Biochemist: The target is a putative phosphodiesterase from Bdellovibrio: MMGHRGARDRAPENTLRSFEFALQSGVAAVEFDIHESRDGVWVVHHDDTLDRTTTSTGRVGACTWAELSQVRTNEGDSLPRLEQVLELFKRAPTQLQIEVKSPGNFRALADLLEKNFPAERLTVISFNHRWLREFRDHSSIKTTCLLFGLPLNPVQIMESAKAQGISLSVNWIDQQLVAECHAAGFSVTAWNANDEATYQKMKQLGVDCLGTDVPFTAASWV

The starting nanobody, numbered sequentially, is: EVQLVESGGGLVQPGGSLRLSCAASGFTFSRIDMGWFRQAPGQEREFVALISDSGSSTDYSDSAKGRFTISRDNAKNTVYLQMNSLKPEDTGVYFCAAKFPGSITVLEAGFHYWGQGTQVTVSS

This is the structural model for those sequences.
Amino acid sequence: MMGHRGARDRAPENTLRSFEFALQSGVAAVEFDIHESRDGVWVVHHDDTLDRTTTSTGRVGACTWAELSQVRTNEGDSLPRLEQVLELFKRAPTQLQIEVKSPGNFRALADLLEKNFPAERLTVISFNHRWLREFRDHSSIKTTCLLFGLPLNPVQIMESAKAQGISLSVNWIDQQLVAECHAAGFSVTAWNANDEATYQKMKQLGVDCLGTDVPFTAASWV
Amino acid sequence: EVQLVESGGGLVQPGGSLRLSCAASGFTFSRIDMGWFRQAPGQEREFVALISDSGSSTDYSDSAKGRFTISRDNAKNTVYLQMNSLKPEDTGVYFCAAKFPGSITVLEAGFHYWGQGTQVTVSS
């Protein structure tokens, strides 16, 4: 199982506290979201604005790191820098899926990731497949195409982006999609399994990675 | 359909060597990490070795380090396990397995597809 934005059932999403709980839950992977600040710092946060999950407002990409370091979630947590999350997981066996939510300096991102974490335990993901293709110009770290819906030609989508996997909602994944991806040597990630029935269905389909908002509950299904 | 077929098992004396082969078909082999596992009678299947899709990265269990070498030939869709300095505790059925990119499937540590296995027996 993969903890979506850490352990959202125990702590605010995309916080060090959420990631610490995800480690305690025993998940094999964690997913989180990054944006580049105005001054080139990769910060862990989901939305392109601060409004939903913090006591601040405005666009993440319009703020410097100095400004973002003062931001607090509604429960008082700080916004992590990417390096802090990498250090937290470095000595565990946990795999990381890192969702890129903003444009930015992808060479600098690749260098930061490769310097601070084992590349084989990383996957960079995005709904913007052009960013994934650009990222691959600078790194051999695996990438996965996020997509809404069920595509007619998933293999072409991944090949065009130089990606190694596709990631879809549990509502769209069927046996044919998984079989097509596997025959071409590509992986399938599903999100999110928040009940045992969805977990069992995705296990039966043979998905390679399965996201959850409830990693502690999900431990009893495994 | 994904198929993995092991060969090269047999009976060997302690200190001897064997080379296992795994022929892969039904998928684009050059995109997939490959592994070897083994299972002794009455025991759970255990990890032996892993090789990345390009062959540039390998990983070994503590019992395999220094004695076993995993390799691959992407032109022949084949993965190999060279086993040297064999010991009686190496006896078991050896399985080839495929790990799709970034897989953490709940089955077998991210390996969804498995071969039928080949028997290795180390006895004097």
């Amino acid at each position: 199982m993969m903890g979506h934005r850490g352990a959202r059932d125990r702590a605010p999403e995309n916080t060090l506290r959420s990631f610490e709980f995800a480690l305690q839950s025993g998940v094999a992977a964690v997913e989180f979201d990054i944006h580049e600040s105005r001054d080139g710092v990769w910060v862990v946060h989901h939305d392109d604005t601060l409004d939903r999950t913090t006591t601040s407002t405005g666009r993440v990409g319009a703020c410097t790191w100095a400004e973002l370091s003062q931001v607090r979630t509604n429960e008082g947590d700080s916004l992590p820098r990417l390096e802090q999350v990498l250090e937290l997981f470095k000595r565990a066996p946990t795999q990381l899926q890192i969702e890129v939510k903003s444009p930015g300096n992808f060479r600098a991102l690749a260098d930061l990731l490769e310097k601070n974490f084992p590349a084989e335990r990383l996957t960079v993901i995005s709904f913007n497949h052009r960013w994934l293709r650009e990222f691959r110009d600078h790194s051999s770290i695996k990438t996965t195409c996020l997509l809404f819906g069920l595509p007619l030609n998933p293999v072409q989508i991944m090949e065009s982006a130089k990606a190694q996997g596709i990631s879809l909602s549990v509502n769209w994944i069927d046996q044919q999609l998984v079989a097509e991806c596997h025959a071409a040597g590509f992986s399938v990630t599903a999100w999110n399994a928040n009940d045992e029935a969805t977990y069992q269905k995705m296990k039966q389909l043979g998905v390679d990675c399965l996201g959850t908002d409830v990693p502690f509950t999900a431990a009893s299904w495994v | 359909e994904v198929q993995l077929v092991e060969s090269g098992g047999g009976l060997v004396q302690p200190g001897g060597s064997l080379r296992l082969s795994c022929a892969a078909s039904g998928f684009t082999f050059s995109r997939i990490d490959m592994g070897w596992f083994r299972q002794a009678p009455g025991q759970e299947r255990e990890f032996v070795a892993l090789i990345s899709d390009s062959g540039s990265s390998t990983d070994y269990s503590d019992s395999a380090k220094g004695r076993f070498t995993i390799s691959r030939d992407n032109a022949k869709n084949t993965v190999y396990l060279q086993m040297n300095s064999l010991k009686p505790e190496d006896t078991g059925v050896y399985f080839c397995a495929a790990k799709f990119p970034g897989s953490i499937t709940v089955l077998e540590a991210g390996f969804h597809y498995w071969g039928q296995g080949t028997q290795v027996t180390v006895s004097s």

Every structure and binding outcome here comes from computation, not measurement.

What does P101T + G102P do in the binder's CDR3?

Structural biologist: It ranks far lower than the start. Binder P101 originally rests against target K142, Q164 and S187, with a backbone hydrogen bond to S187, while G102 only grazes the surface. The variant cannot be placed reliably, so neither edit can be singled out.

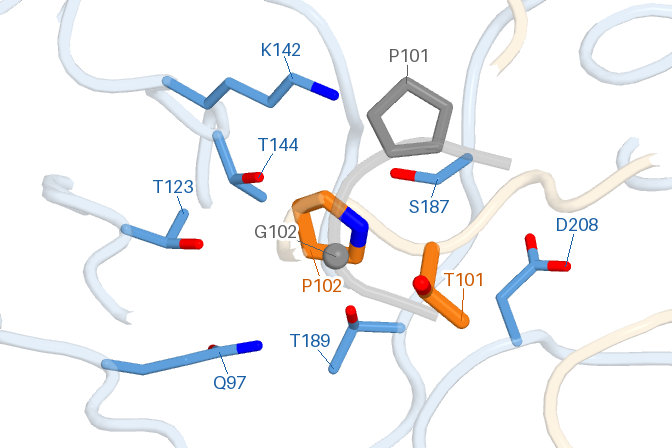
P101T + G102P near target K142 and S187, with old side chains gray, new ones orange and target residues blue. Each close-up shows one of several predicted models, with close polar atoms joined by dashes; the discussion ignores those that don't recur across predictions.

Biochemist: And G102P + S103T?

Structural biologist: Computed binding drops sharply. Binder S103 starts out hydrogen-bonded to the backbone of target D208, but the variant's contacts are uncertain. Both steps so far replace flexible glycine with proline, which may restrict the loop.

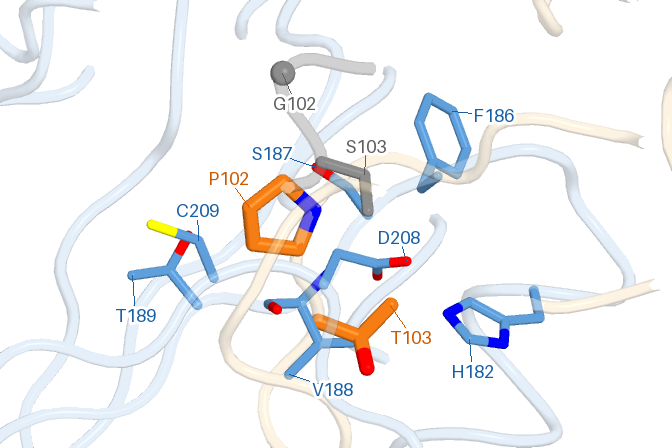
G102P + S103T overlaid on the earlier pose, near target S187 and D208.

Biochemist: What about I32V, in CDR1?

Structural biologist: The modelled interface improves, making this the current lead. Valine is a carbon shorter, but both residues lie against target G185, so the contacts don't explain the gain.

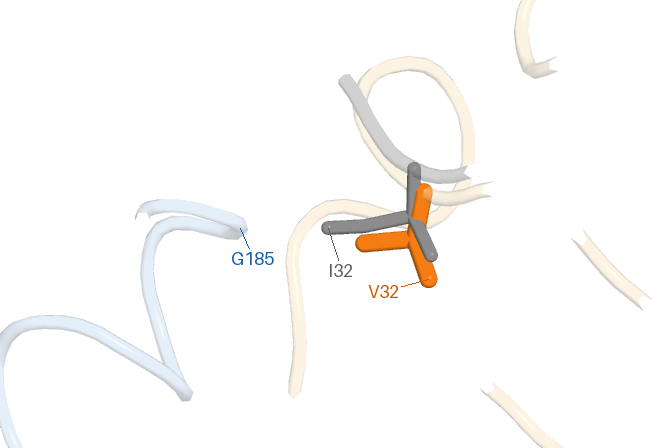
I32V beside target G185.

Biochemist: From there, how does V32Q + V106M fare?

Structural biologist: It is predicted to weaken binding greatly. A longer, polar side chain replaces the valine beside target G185, while binder V106 in CDR3 has no consistent partner beforehand. Without a dependable structure, the cause stays open.

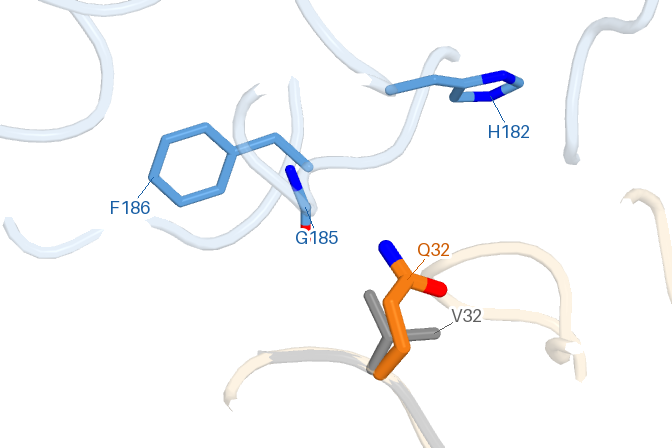
V32Q overlaid on the earlier pose, near target H182, G185 and F186.

Biochemist: What happens with S103R + I104Y?

Structural biologist: That ranks much lower. In the current lead, binder S103 only skims the target, but I104 nestles among target M1, A28, A29 and C209 and shares a backbone hydrogen bond with D208. Two bulkier residues may crowd this largely nonpolar patch, though no trustworthy pose confirms it.

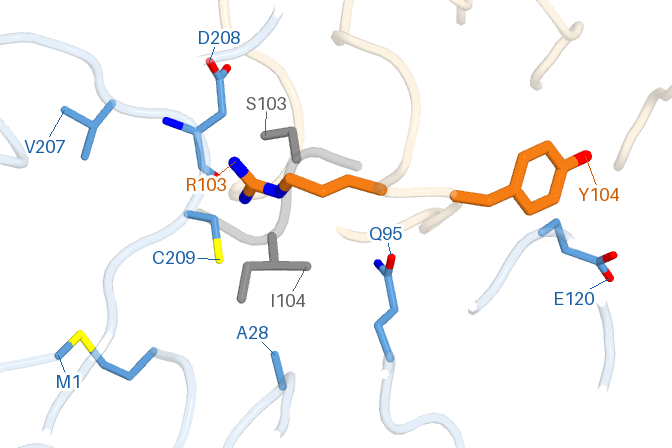
S103R + I104Y overlaid on the earlier pose, near target A28, Q95 and D208.

Biochemist: And P101T alone?

Structural biologist: Computed binding goes down. Threonine gives up proline's packing with target K142, Q164 and F186 and the hydrogen bond to S187, merely brushing S187 and D208. Proline's ring probably holds the loop in a suitable shape.

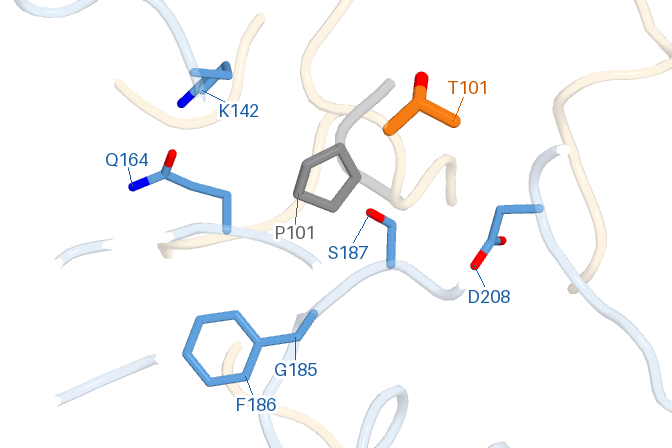
P101T near target K142, Q164 and S187.

Biochemist: How about I104M?

Structural biologist: It is expected to reduce affinity. Methionine keeps target A29 and C209 and reaches Q95 and Q97, but loses M1, A28 and the backbone bond to D208. A new salt bridge from binder D53 to target K142 apparently cannot compensate.

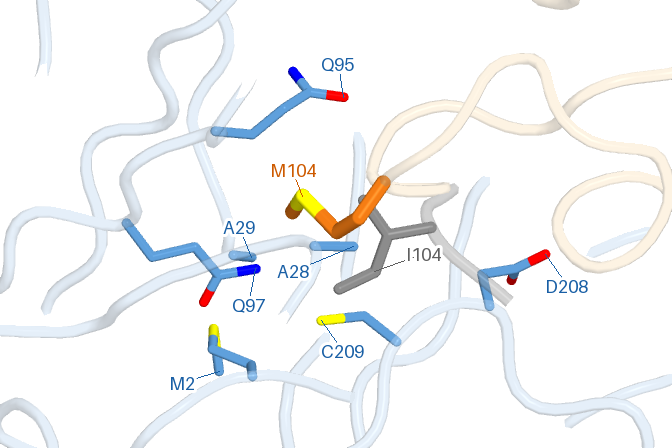
I104M among target A29, Q95, D208 and C209.

Biochemist: What does F100V + L107V do in CDR3?

Structural biologist: The modelled interface deteriorates markedly. Binder V100 retains target H182, G185 and S187 and adds F186, while position 107 has no stable partner either way. However, binder V32 loses target G185, and binder P101 loses target K142 and Q164. The aromatic ring may support its neighbours, but the paired edits leave that unproven.

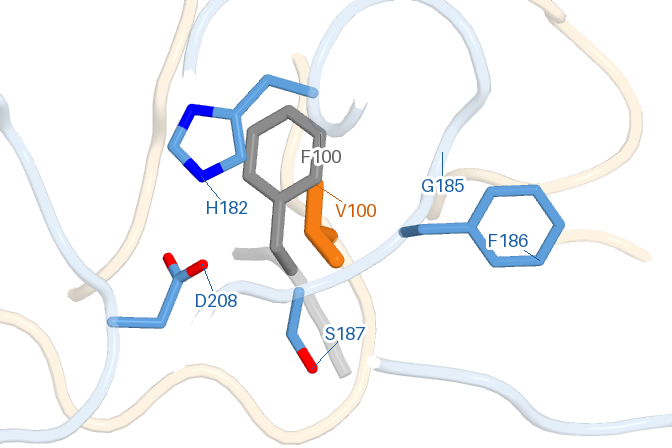
F100V beside target H182, G185, F186 and S187.

Biochemist: And G102P by itself?

Structural biologist: It ranks far below the current lead. Glycine's light contacts give way to a backbone hydrogen bond with target Q95 and packing against T123. Other contacts appear too, though binder P101 loses target Q164. I infer that the loop needs glycine's backbone freedom more than these additions.

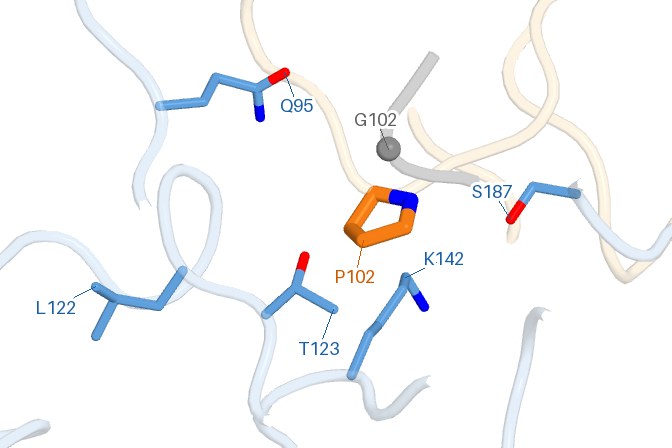
G102P near target Q95, T123 and K142.

Biochemist: What comes of D33N + I104V?

Structural biologist: The pair is predicted to strengthen binding and joins I32V in the current lead. Binder V104 keeps target A28, A29, C209 and the D208 backbone bond, trading M1 for Q95, while binder P101 loses target K142. In CDR1, D33N removes a charge at a position without lasting target contact. Compact valine seems to suit its patch, but either edit could supply the gain.

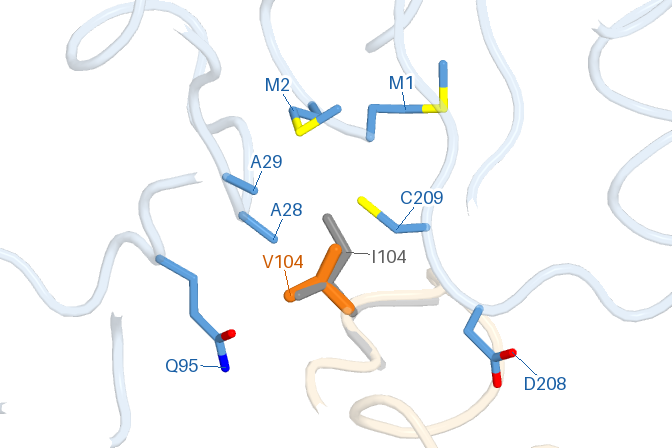
I104V among target A28, A29, Q95, D208 and C209.

Biochemist: Then V104M?

Structural biologist: Computed binding falls. Methionine leaves valine's patch for target E120, and binder positions 103 and 104 both lose their hydrogen bonds to target D208. As with I104M, a long, flexible chain seems to anchor the loop less well than a branched one.

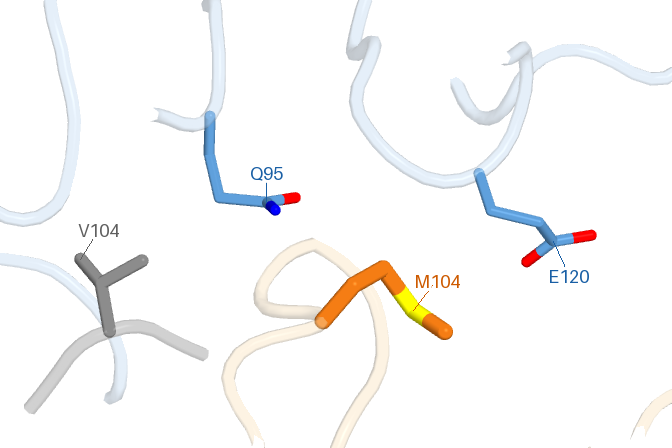
V104M near target Q95 and E120, with the old binder overlaid on the new pose.

Biochemist: How does R31F + T105R compare?

Structural biologist: It is expected to reduce affinity substantially. Binder R31 in CDR1 forms a salt bridge with target E159 and a hydrogen bond to the A184 backbone, and phenylalanine's side chain can make neither. Binder T105 pairs backbones with target D208. The variant has no reliable placement, so either edit could be responsible.

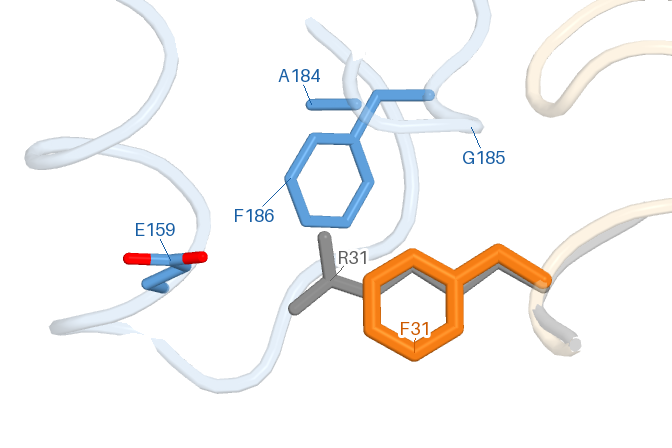
R31F overlaid on the earlier pose, near target E159 and A184.

Biochemist: And T28E, in CDR1?

Structural biologist: It ranks lower. Glutamate preserves the backbone pairing with target A183 and contact with A184, but loses threonine's additional hydrogen bond to the A183 backbone. That suggests the short hydroxyl donor matters.

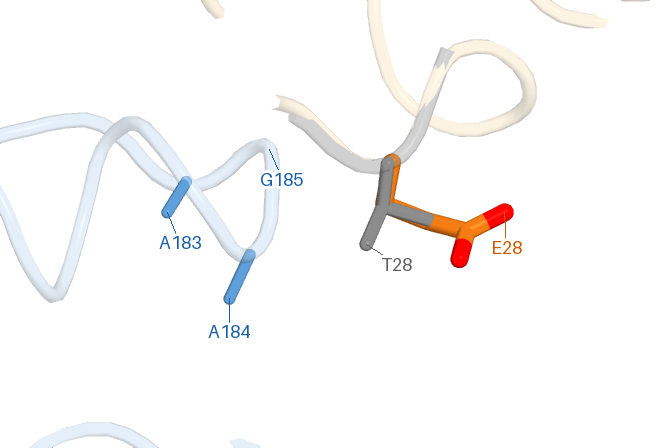
T28E beside target A183 and A184.

Biochemist: What about S103T + V104M?

Structural biologist: The modelled interface deteriorates. Both positions lose their hydrogen bonds to target D208. Binder T103 settles against target Q95, and binder M104 pairs backbones with target E120. The shift resembles V104M alone, so threonine's share is unclear.

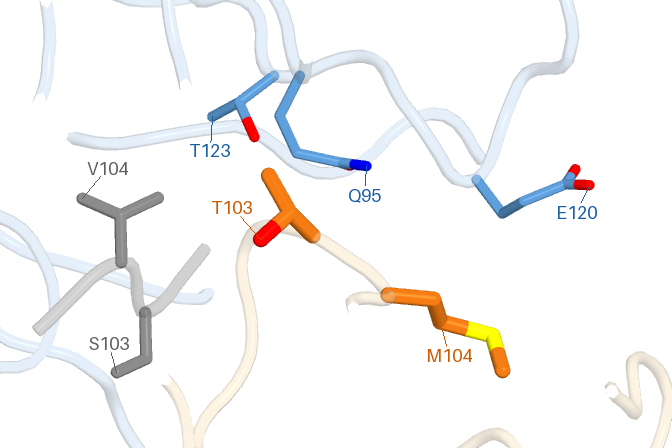
S103T + V104M near target Q95 and E120, with the old binder overlaid on the new pose.

Biochemist: And G102P + S103T on the current lead?

Structural biologist: Computed binding goes down steeply. Binder P102 meets target T123, but T103 lacks serine's bond to target D208, and binder V104 loses target A28, A29 and Q95. Given its effect alone, proline may account for much of this.

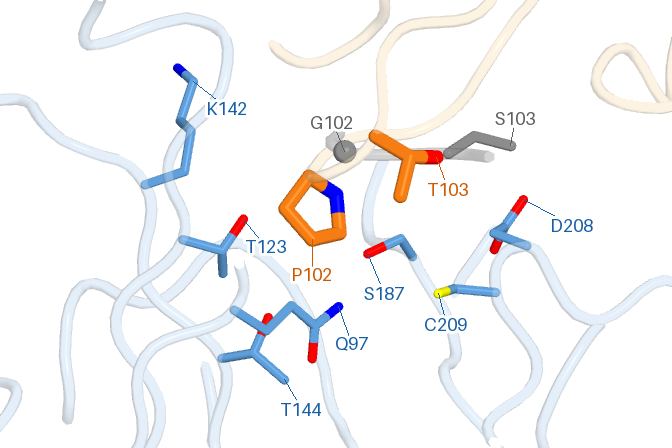
G102P + S103T near target T123 and D208.

Biochemist: What does S103T + T105I give?

Structural biologist: It is predicted to weaken binding. Binder positions 103, 104 and 105 all lose their hydrogen bonds to target D208, as does binder H112. The new threonine only brushes target D208, and the isoleucine target A28. Added bulk at either position may displace the segment.

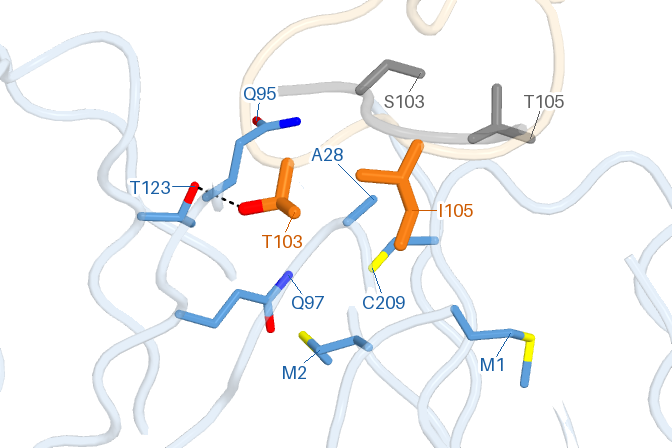
S103T + T105I near target A28 and Q95, with the old binder overlaid on the new pose.

Biochemist: Which design is best overall?

Structural biologist: The one carrying I32V + D33N + I104V. It ranks far higher than the start, with moderate confidence in its predicted interface.

Its sequence is: EVQLVESGGGLVQPGGSLRLSCAASGFTFSRVNMGWFRQAPGQEREFVALISDSGSSTDYSDSAKGRFTISRDNAKNTVYLQMNSLKPEDTGVYFCAAKFPGSVTVLEAGFHYWGQGTQVTVSS

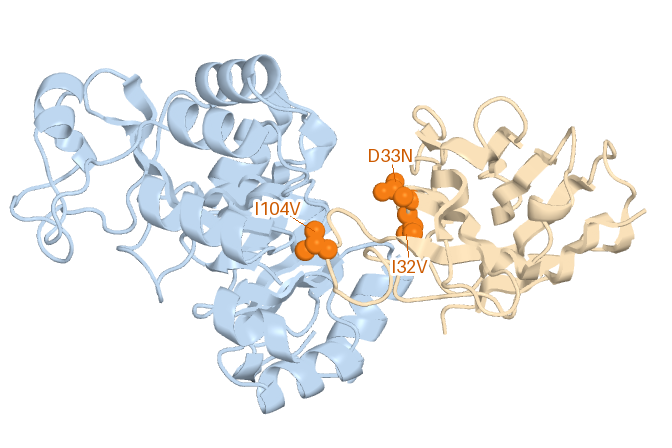
The final complex, with the target pale blue, the binder pale orange and the side chains from I32V + D33N + I104V as orange spheres.

Biochemist: So what does this target want from a binder?

Structural biologist: The predictions favor two anchoring regions. In CDR1, they favor a hydroxyl at binder position 28 for the target A183 backbone, arginine at 31 for target E159, and a small hydrophobe at 32 against target G185. Neutral N33 accompanies them, though its own contribution is unknown.

In CDR3, they favor aromatic F100 beside target H182 and S187, rigid P101 and flexible G102. Binder S103, a compact branched residue at 104 and T105 then hydrogen-bond to the backbone of target D208, with V104 against target A28, A29 and C209. Binder H112 and Y113 add hydrogen bonds to target D208 and H182, respectively.

They disfavor glutamate at binder position 28, threonine at 101, proline at 102, methionine at 104 and paired edits that enlarge positions 103 to 105. Above all, they favor preserving the hydrogen bonds to target D208 over gaining contacts elsewhere.